Editing a minibinder against 26S proteasome subunit 8

The starting design is a 63-residue minibinder that lays two helices across the PCI domain of human 26S proteasome non-ATPase regulatory subunit 8.

Target: PSFERYMAQLKCYYFDYKEQLPESAYMHQLLGLNLLFLLSQNRVAEFHTELERLPAKDIQTNVYIKHPVSLEQYLMEGSYNKVFLAKGNIPAESYTFFIDILLDTIRDEIAGCIEKAYEKILFTEATRILFFNTPKKMTDYAKKRGWVLGPNNYYSFASQQQKPEDTTIP

Starting binder: SKKERRRRIIEIFMDILYKLKDEMLEYAKKRGMDVKKVRRELERIIAKLLKVLKERLEEMEDN

Predicted structure:
Amino acid sequence: PSFERYMAQLKCYYFDYKEQLPESAYMHQLLGLNLLFLLSQNRVAEFHTELERLPAKDIQTNVYIKHPVSLEQYLMEGSYNKVFLAKGNIPAESYTFFIDILLDTIRDEIAGCIEKAYEKILFTEATRILFFNTPKKMTDYAKKRGWVLGPNNYYSFASQQQKPEDTTIP
Amino acid sequence: SKKERRRRIIEIFMDILYKLKDEMLEYAKKRGMDVKKVRRELERIIAKLLKVLKERLEEMEDN
């Protein structure tokens, strides 16, 4: 929509009147970051709409465009480990920030699935599944979600917690 | 924070947009174009892009 229209104006301005605009790494970075931003916001339909506006050649060969396309493919496959590993193979430093946003979104989705699939989950298993590299980050995240750590190192969820009911009151 | 995240997003796009502007001005100079006029128009377009980006991010904040 509006962002893409102004991007097109920028591309066409003065250098497109009588000749082809030269290929620009910065223009491709902007397009790639917009794609990555849409993924990070879970706006997959808009991601595909914007991707369709790009030449197939760029989708297949341009490193700035291929990177978010690969990430979307990994997400569709459920290959979350590949998405987390992609942070180490970025086409430009600016992508790191947006990938971190995407990883946060993915963690929230995985955590929701955990809450529905598990009655309780072991601390170390949750840390592994959510791709945390420190226990502190796992603990902070669990607090944010309202997960309660029991004495046996299992997290309990609000949806699975039963109201504490002491035995018969004397 | 969400406010810090939005500020960072705008900074990243702005940095790349200004680098793109400099690249386009170098092309304009090599072509013998009126660099002052080209700069003025590029800055106008970039300002609109940044305004729209800011508005898009503010709309997402309400969700």

On the binder's first helix, Ile9, Ile12 and Phe13 cover a hydrophobic patch around target Leu30, Phe97 and Phe98, while binder Arg5 forms a salt bridge with target Asp104. The second helix runs along target Tyr13, Tyr6, Phe3 and Phe37. All structures and binding effects here are computed, not measured, and may be mistaken. Each variant is compared with the parent sequence, meaning the best design up to that point.

R8Y/I45N appears inconsequential for predicted binding. Binder Tyr8 rests on target Phe97 as the arginine did. Binder Ile45 sat against target Leu10 and Tyr13, whereas the polar asparagine only grazes Tyr13. New contacts with target Gln20 may compensate. The parent sequence stays.

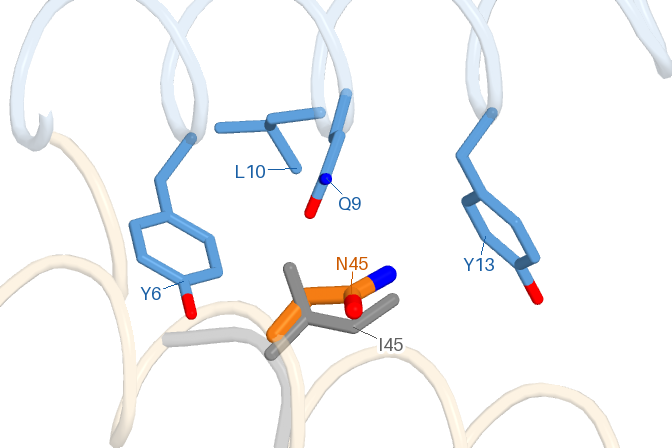
I45N near target Tyr6, Leu10 and Tyr13, with the old side chain gray, the new one orange and target residues blue. Throughout, dashed lines are the polar contacts of just the one model drawn; the text goes by what most predictions agree on, which may be fewer bonds.

In terms of modelled binding, V52I/M60D probably makes the binder inferior to the parent sequence, and it is dropped. Binder Ile52 keeps the valine's contacts with target Ser2, Phe3 and Tyr6. Binder Met60 lay against target Phe37 and Gln41, but aspartate hardly reaches target Gln41 and Arg43. A poorly paired charge could be costly, though so could the extra bulk at 52.

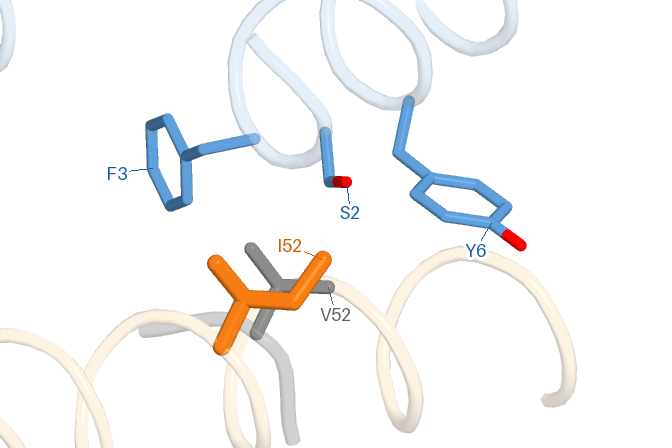
V52I beside target Ser2, Phe3 and Tyr6.

Y27A is predicted to give a far better binder. Binder Tyr27 leaned on target Pro22; alanine meets Leu21 in the same target loop, while binder Met24 and Arg31 gain contacts with target Tyr17 and Gln20. Removing the ring plausibly lets the helix settle against this loop. Y27A joins the parent sequence.

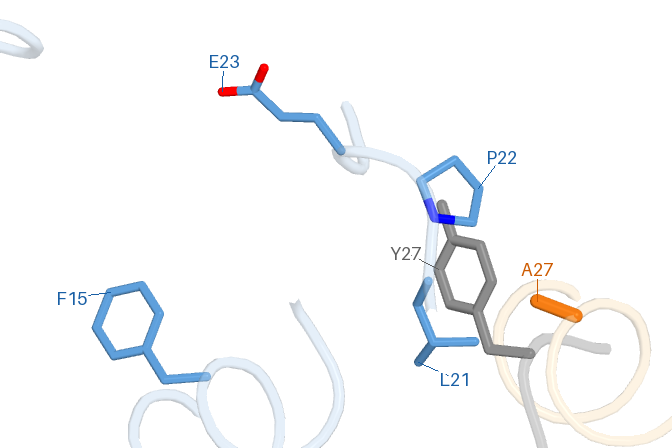
Y27A among target Phe15, Leu21, Pro22 and Glu23.

K19A appears strongly detrimental to predicted binding and is discarded. Binder Ala19 still touches target Tyr26, but binder Ile16 loses that ring and binder Ala27 loses target Leu21. Lysine's long hydrocarbon stem may cover the tyrosine and steady the helix in a way a methyl group cannot.

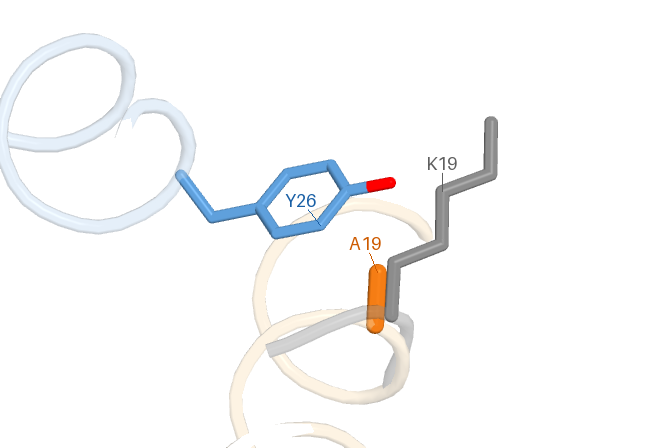
K19A next to target Tyr26.

For binding the target, E41M/K48F/V52H is expected to be inferior to the parent sequence, which stands. Binder position 41 still meets target Tyr13, position 48 target Tyr6, and position 52 target Ser2, Phe3 and Tyr6. Some packing against the target loop around Leu21 disappears, but the contacts do not single out a responsible edit.

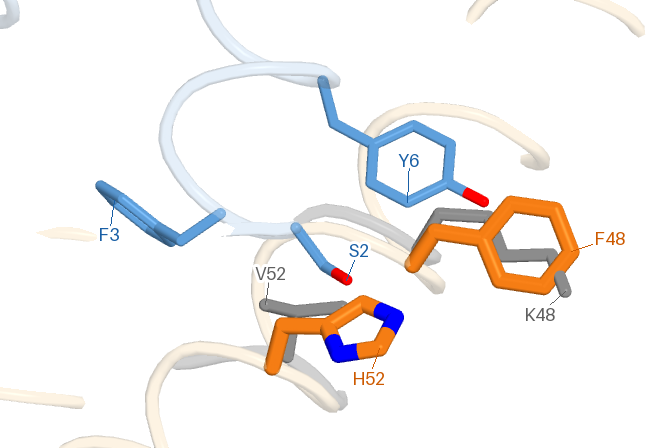
V52H and K48F with target Ser2, Phe3 and Tyr6.

R56Y comes out as a far worse binder in the prediction and is left behind. Binder Arg56 lay against target Phe3 and Phe37, with a salt bridge to target Glu4 and a hydrogen bond to target Asn34. Of these partners tyrosine keeps only Phe37, adding a hydrogen bond to target Arg43. The site seems to suit arginine's combination of reach, positive charge and hydrogen-bond donors.

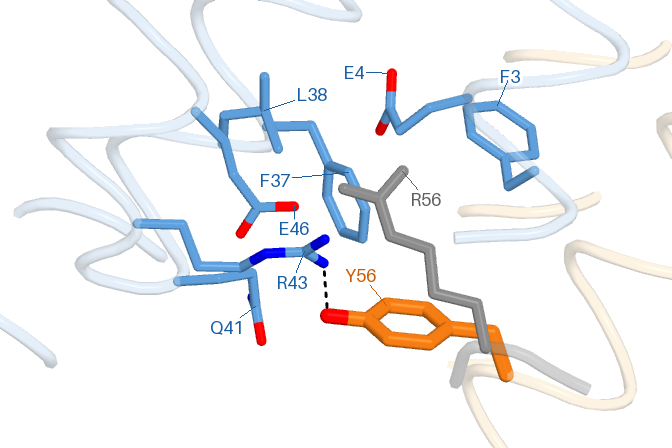
R56Y amid target Phe3, Glu4, Phe37 and Arg43.

I16L/L20H appears beneficial to computed binding. Binder Leu16 keeps the isoleucine's contacts with target Tyr26 and Leu30 and adds target Gln29. At binder position 20, histidine retains target Leu10, trades target Tyr26 for Met27, and hydrogen-bonds to target Ser24. A ring that both packs and bonds may suit this partly polar spot, although neither edit is tested alone. Both are carried forward.

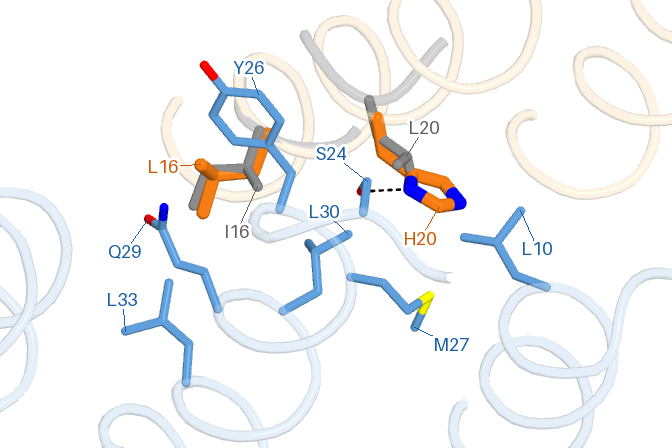
L20H and I16L with target Leu10, Ser24, Tyr26, Met27, Gln29 and Leu30.

In terms of predicted binding, L16G/K19A/M33D falls below the parent sequence and is not kept. Glycine leaves only a trace of binder Leu16's packing on target Tyr26, Gln29 and Leu30, and generally destabilizes helices. Binder Ala19 stays on target Tyr26, while binder position 33 swaps target Phe15 and Leu21 for a hydrogen bond to target Tyr17. Binder His20 also loses its bond to target Ser24. Any of these changes could contribute.

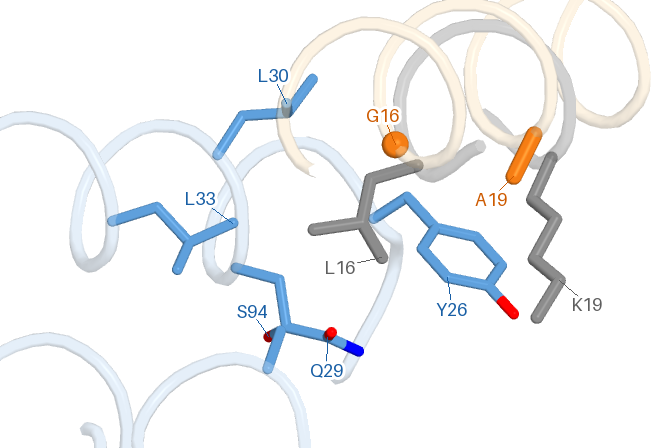
L16G and K19A near target Tyr26, Gln29 and Leu30.

E41P/K48M/L49I is modelled as a neutral change, so the parent sequence remains. Binder Ile49 adds target Leu10 to the leucine's contacts with target Phe3, Tyr6 and Met7, and binder Met48 lies on target Tyr6 as lysine did. Binder Pro41 still touches target Tyr13 but lacks glutamate's hydrogen bond and may strain the helix. Gains and losses might cancel.

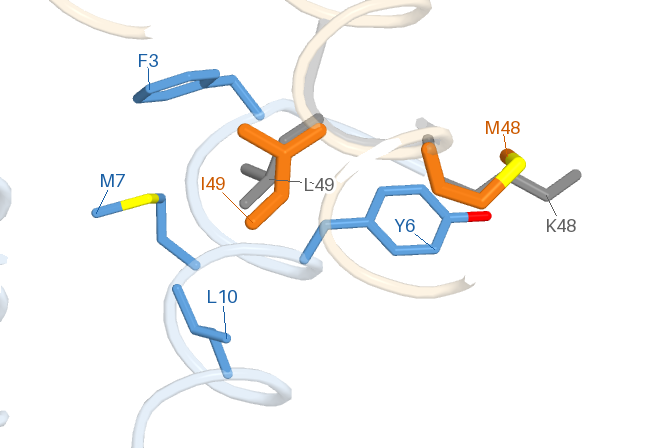
L49I and K48M against target Phe3, Tyr6, Met7 and Leu10.

R31K/K48M appears to make little difference to predicted binding and is not adopted. Binder Arg31 hydrogen-bonded to the backbone of target Gln20; lysine instead makes a salt bridge with target Glu19 and touches target Leu21. With binder position 48 still on target Tyr6, this looks like an even exchange of polar contacts.

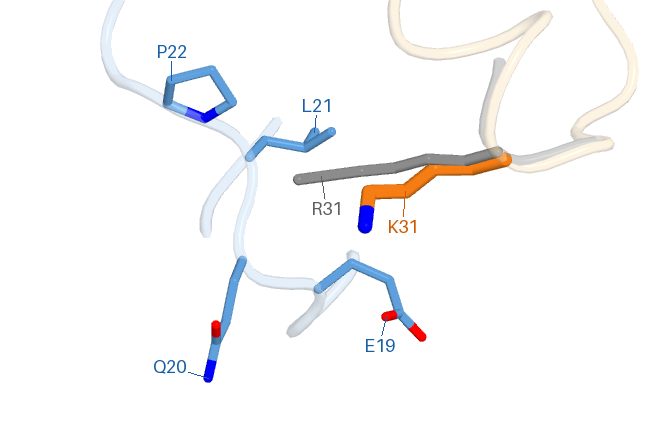
R31K beside target Glu19, Gln20, Leu21 and Pro22.

For binding the target, F13T/V38F/E41Y is computed to be far inferior to the parent sequence and is rejected. Binder Phe13 nestled among target Phe3, Leu30, Leu33 and Phe98, whereas threonine just brushes Leu30. The new rings at binder positions 38 and 41 keep target Tyr13 and reach target Tyr17, but the glutamate's hydrogen bond goes. Emptying the hydrophobic pocket is a likely cause, though the edits cannot be separated.

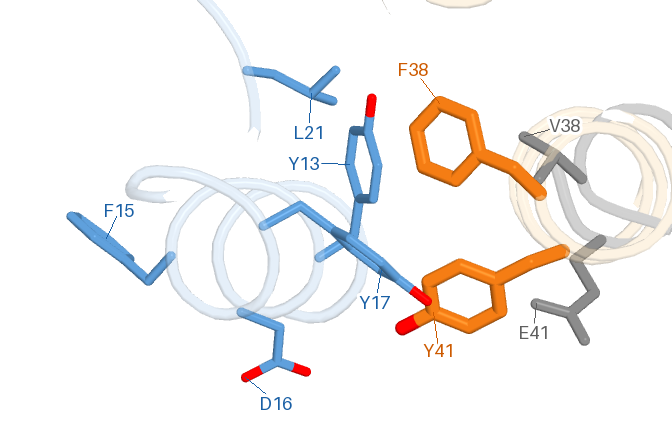
V38F and E41Y with target Tyr13, Phe15, Tyr17 and Leu21.

H20L/D34W/R56F is predicted to give a far worse binder and is set aside. The complex cannot be placed reliably, so its new contacts are unknown. In the parent sequence, binder His20 bonds to target Ser24, binder Asp34 touches target Phe15, and binder Arg56 engages target Glu4 and Asn34. The result echoes R56Y without proving that position 56 is responsible.

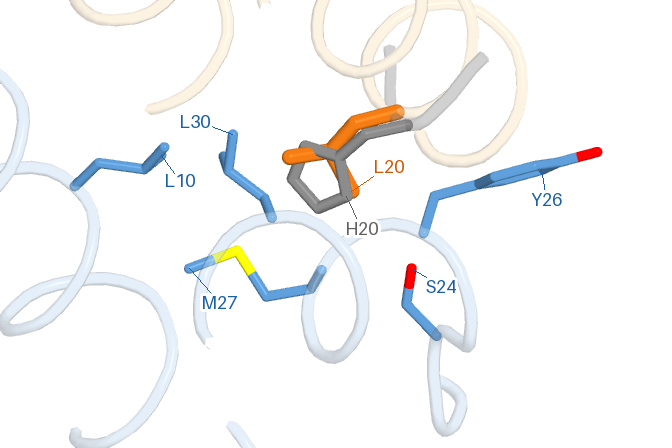
H20L with target Leu10, Ser24, Tyr26 and Met27.

R31K/K48M/L49I appears beneficial to modelled binding, and all three edits enter the parent sequence. Binder Lys31 gives up the arginine's hydrogen bond and only skims target Glu19 and Gln20, while binder Met48 stays on target Tyr6. Binder Ile49 again picks up target Leu10, and binder Ile45 gains target Gln9 and Tyr13. Since R31K/K48M was neutral, L49I seems to make the difference here, perhaps through snugger packing. Its benefit depends on context, as none showed alongside E41P/K48M.

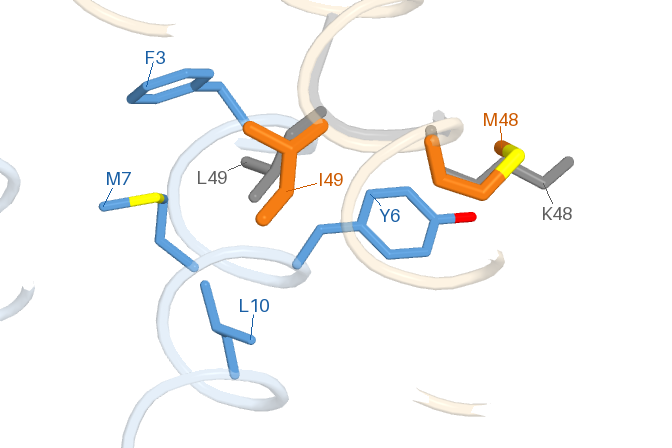
L49I and K48M facing target Phe3, Tyr6, Met7 and Leu10.

In terms of expected binding, I9F/K19Y/M24W makes the binder far inferior to the parent sequence and is dropped. No trustworthy arrangement emerges. Previously, binder Ile9 fitted among target Phe37, Phe97, Phe98 and Ile101, binder Lys19 lay on target Tyr26, and binder Met24 met target Tyr13 and Leu21. Three bulky rings may overcrowd these sites, but there are no dependable contacts to confirm it.

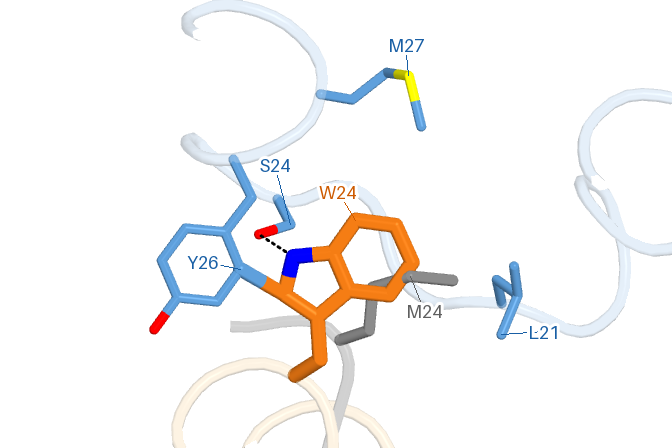
M24W near target Leu21, Ser24, Tyr26 and Met27, with the old binder laid onto the new pose.

M60S is predicted to be a neutral change and is not retained. Binder Met60 rested on target Phe37 and Arg43, while serine hydrogen-bonds to target Gln41. Methionine's packing therefore seems replaceable, suggesting that its loss alone does not explain the probable setback with V52I/M60D.

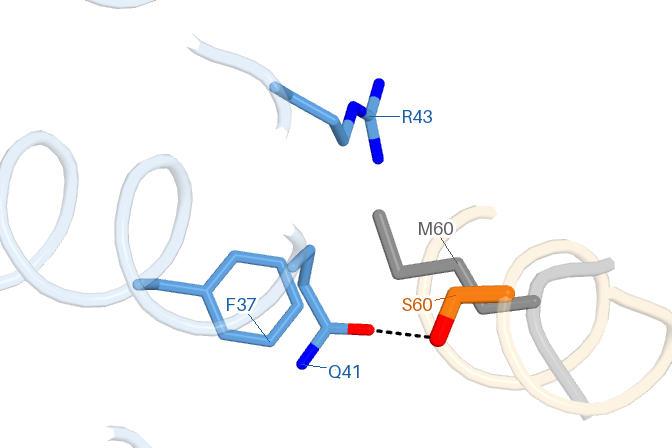
M60S beside target Phe37, Gln41 and Arg43.

The best design overall carries I16L/L20H/Y27A/R31K/K48M/L49I. It is predicted to bind far better than the start, and its interface is modelled with confidence.

Final binder: SKKERRRRIIEIFMDLLYKHKDEMLEAAKKKGMDVKKVRRELERIIAMILKVLKERLEEMEDN

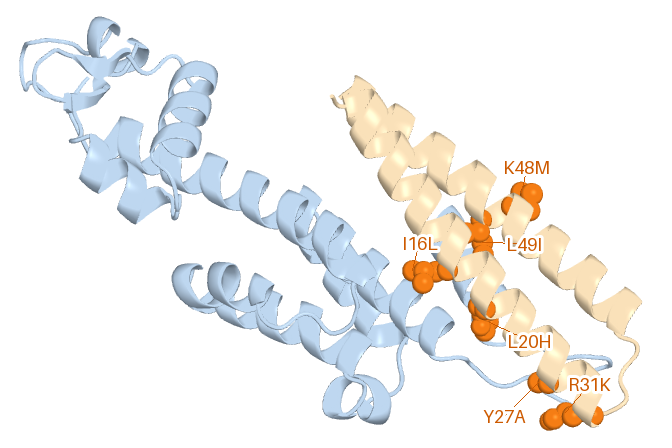
The final complex, with the target pale blue, the binder pale orange and side chains that differ from the start as orange spheres.

The predictions favor a hydrophobic binder face with well-placed polar groups at its edges. Binder Ile9, Ile12 and Phe13 cover the patch around target Phe98, and binder Ile49 and Val52 sit over target Phe3 and Tyr6. Single edits give the clearest guidance for the binder: a small residue at 27 beside the target loop, a long lysine at 19 over target Tyr26, and arginine at 56 for target Glu4 and Asn34. Binder Leu16 and His20 are favored as a pair, combining packing with a hydrogen bond to target Ser24. Binder positions 8, 31 and 48 look more forgiving, and 60 accepts serine.

The predictions argue against alanine at binder position 19 and an aromatic ring at 56. With less certainty, because the edits came in groups, they also disfavor shrinking binder positions 13 or 16 and loading 9, 19 and 24 with large aromatics together.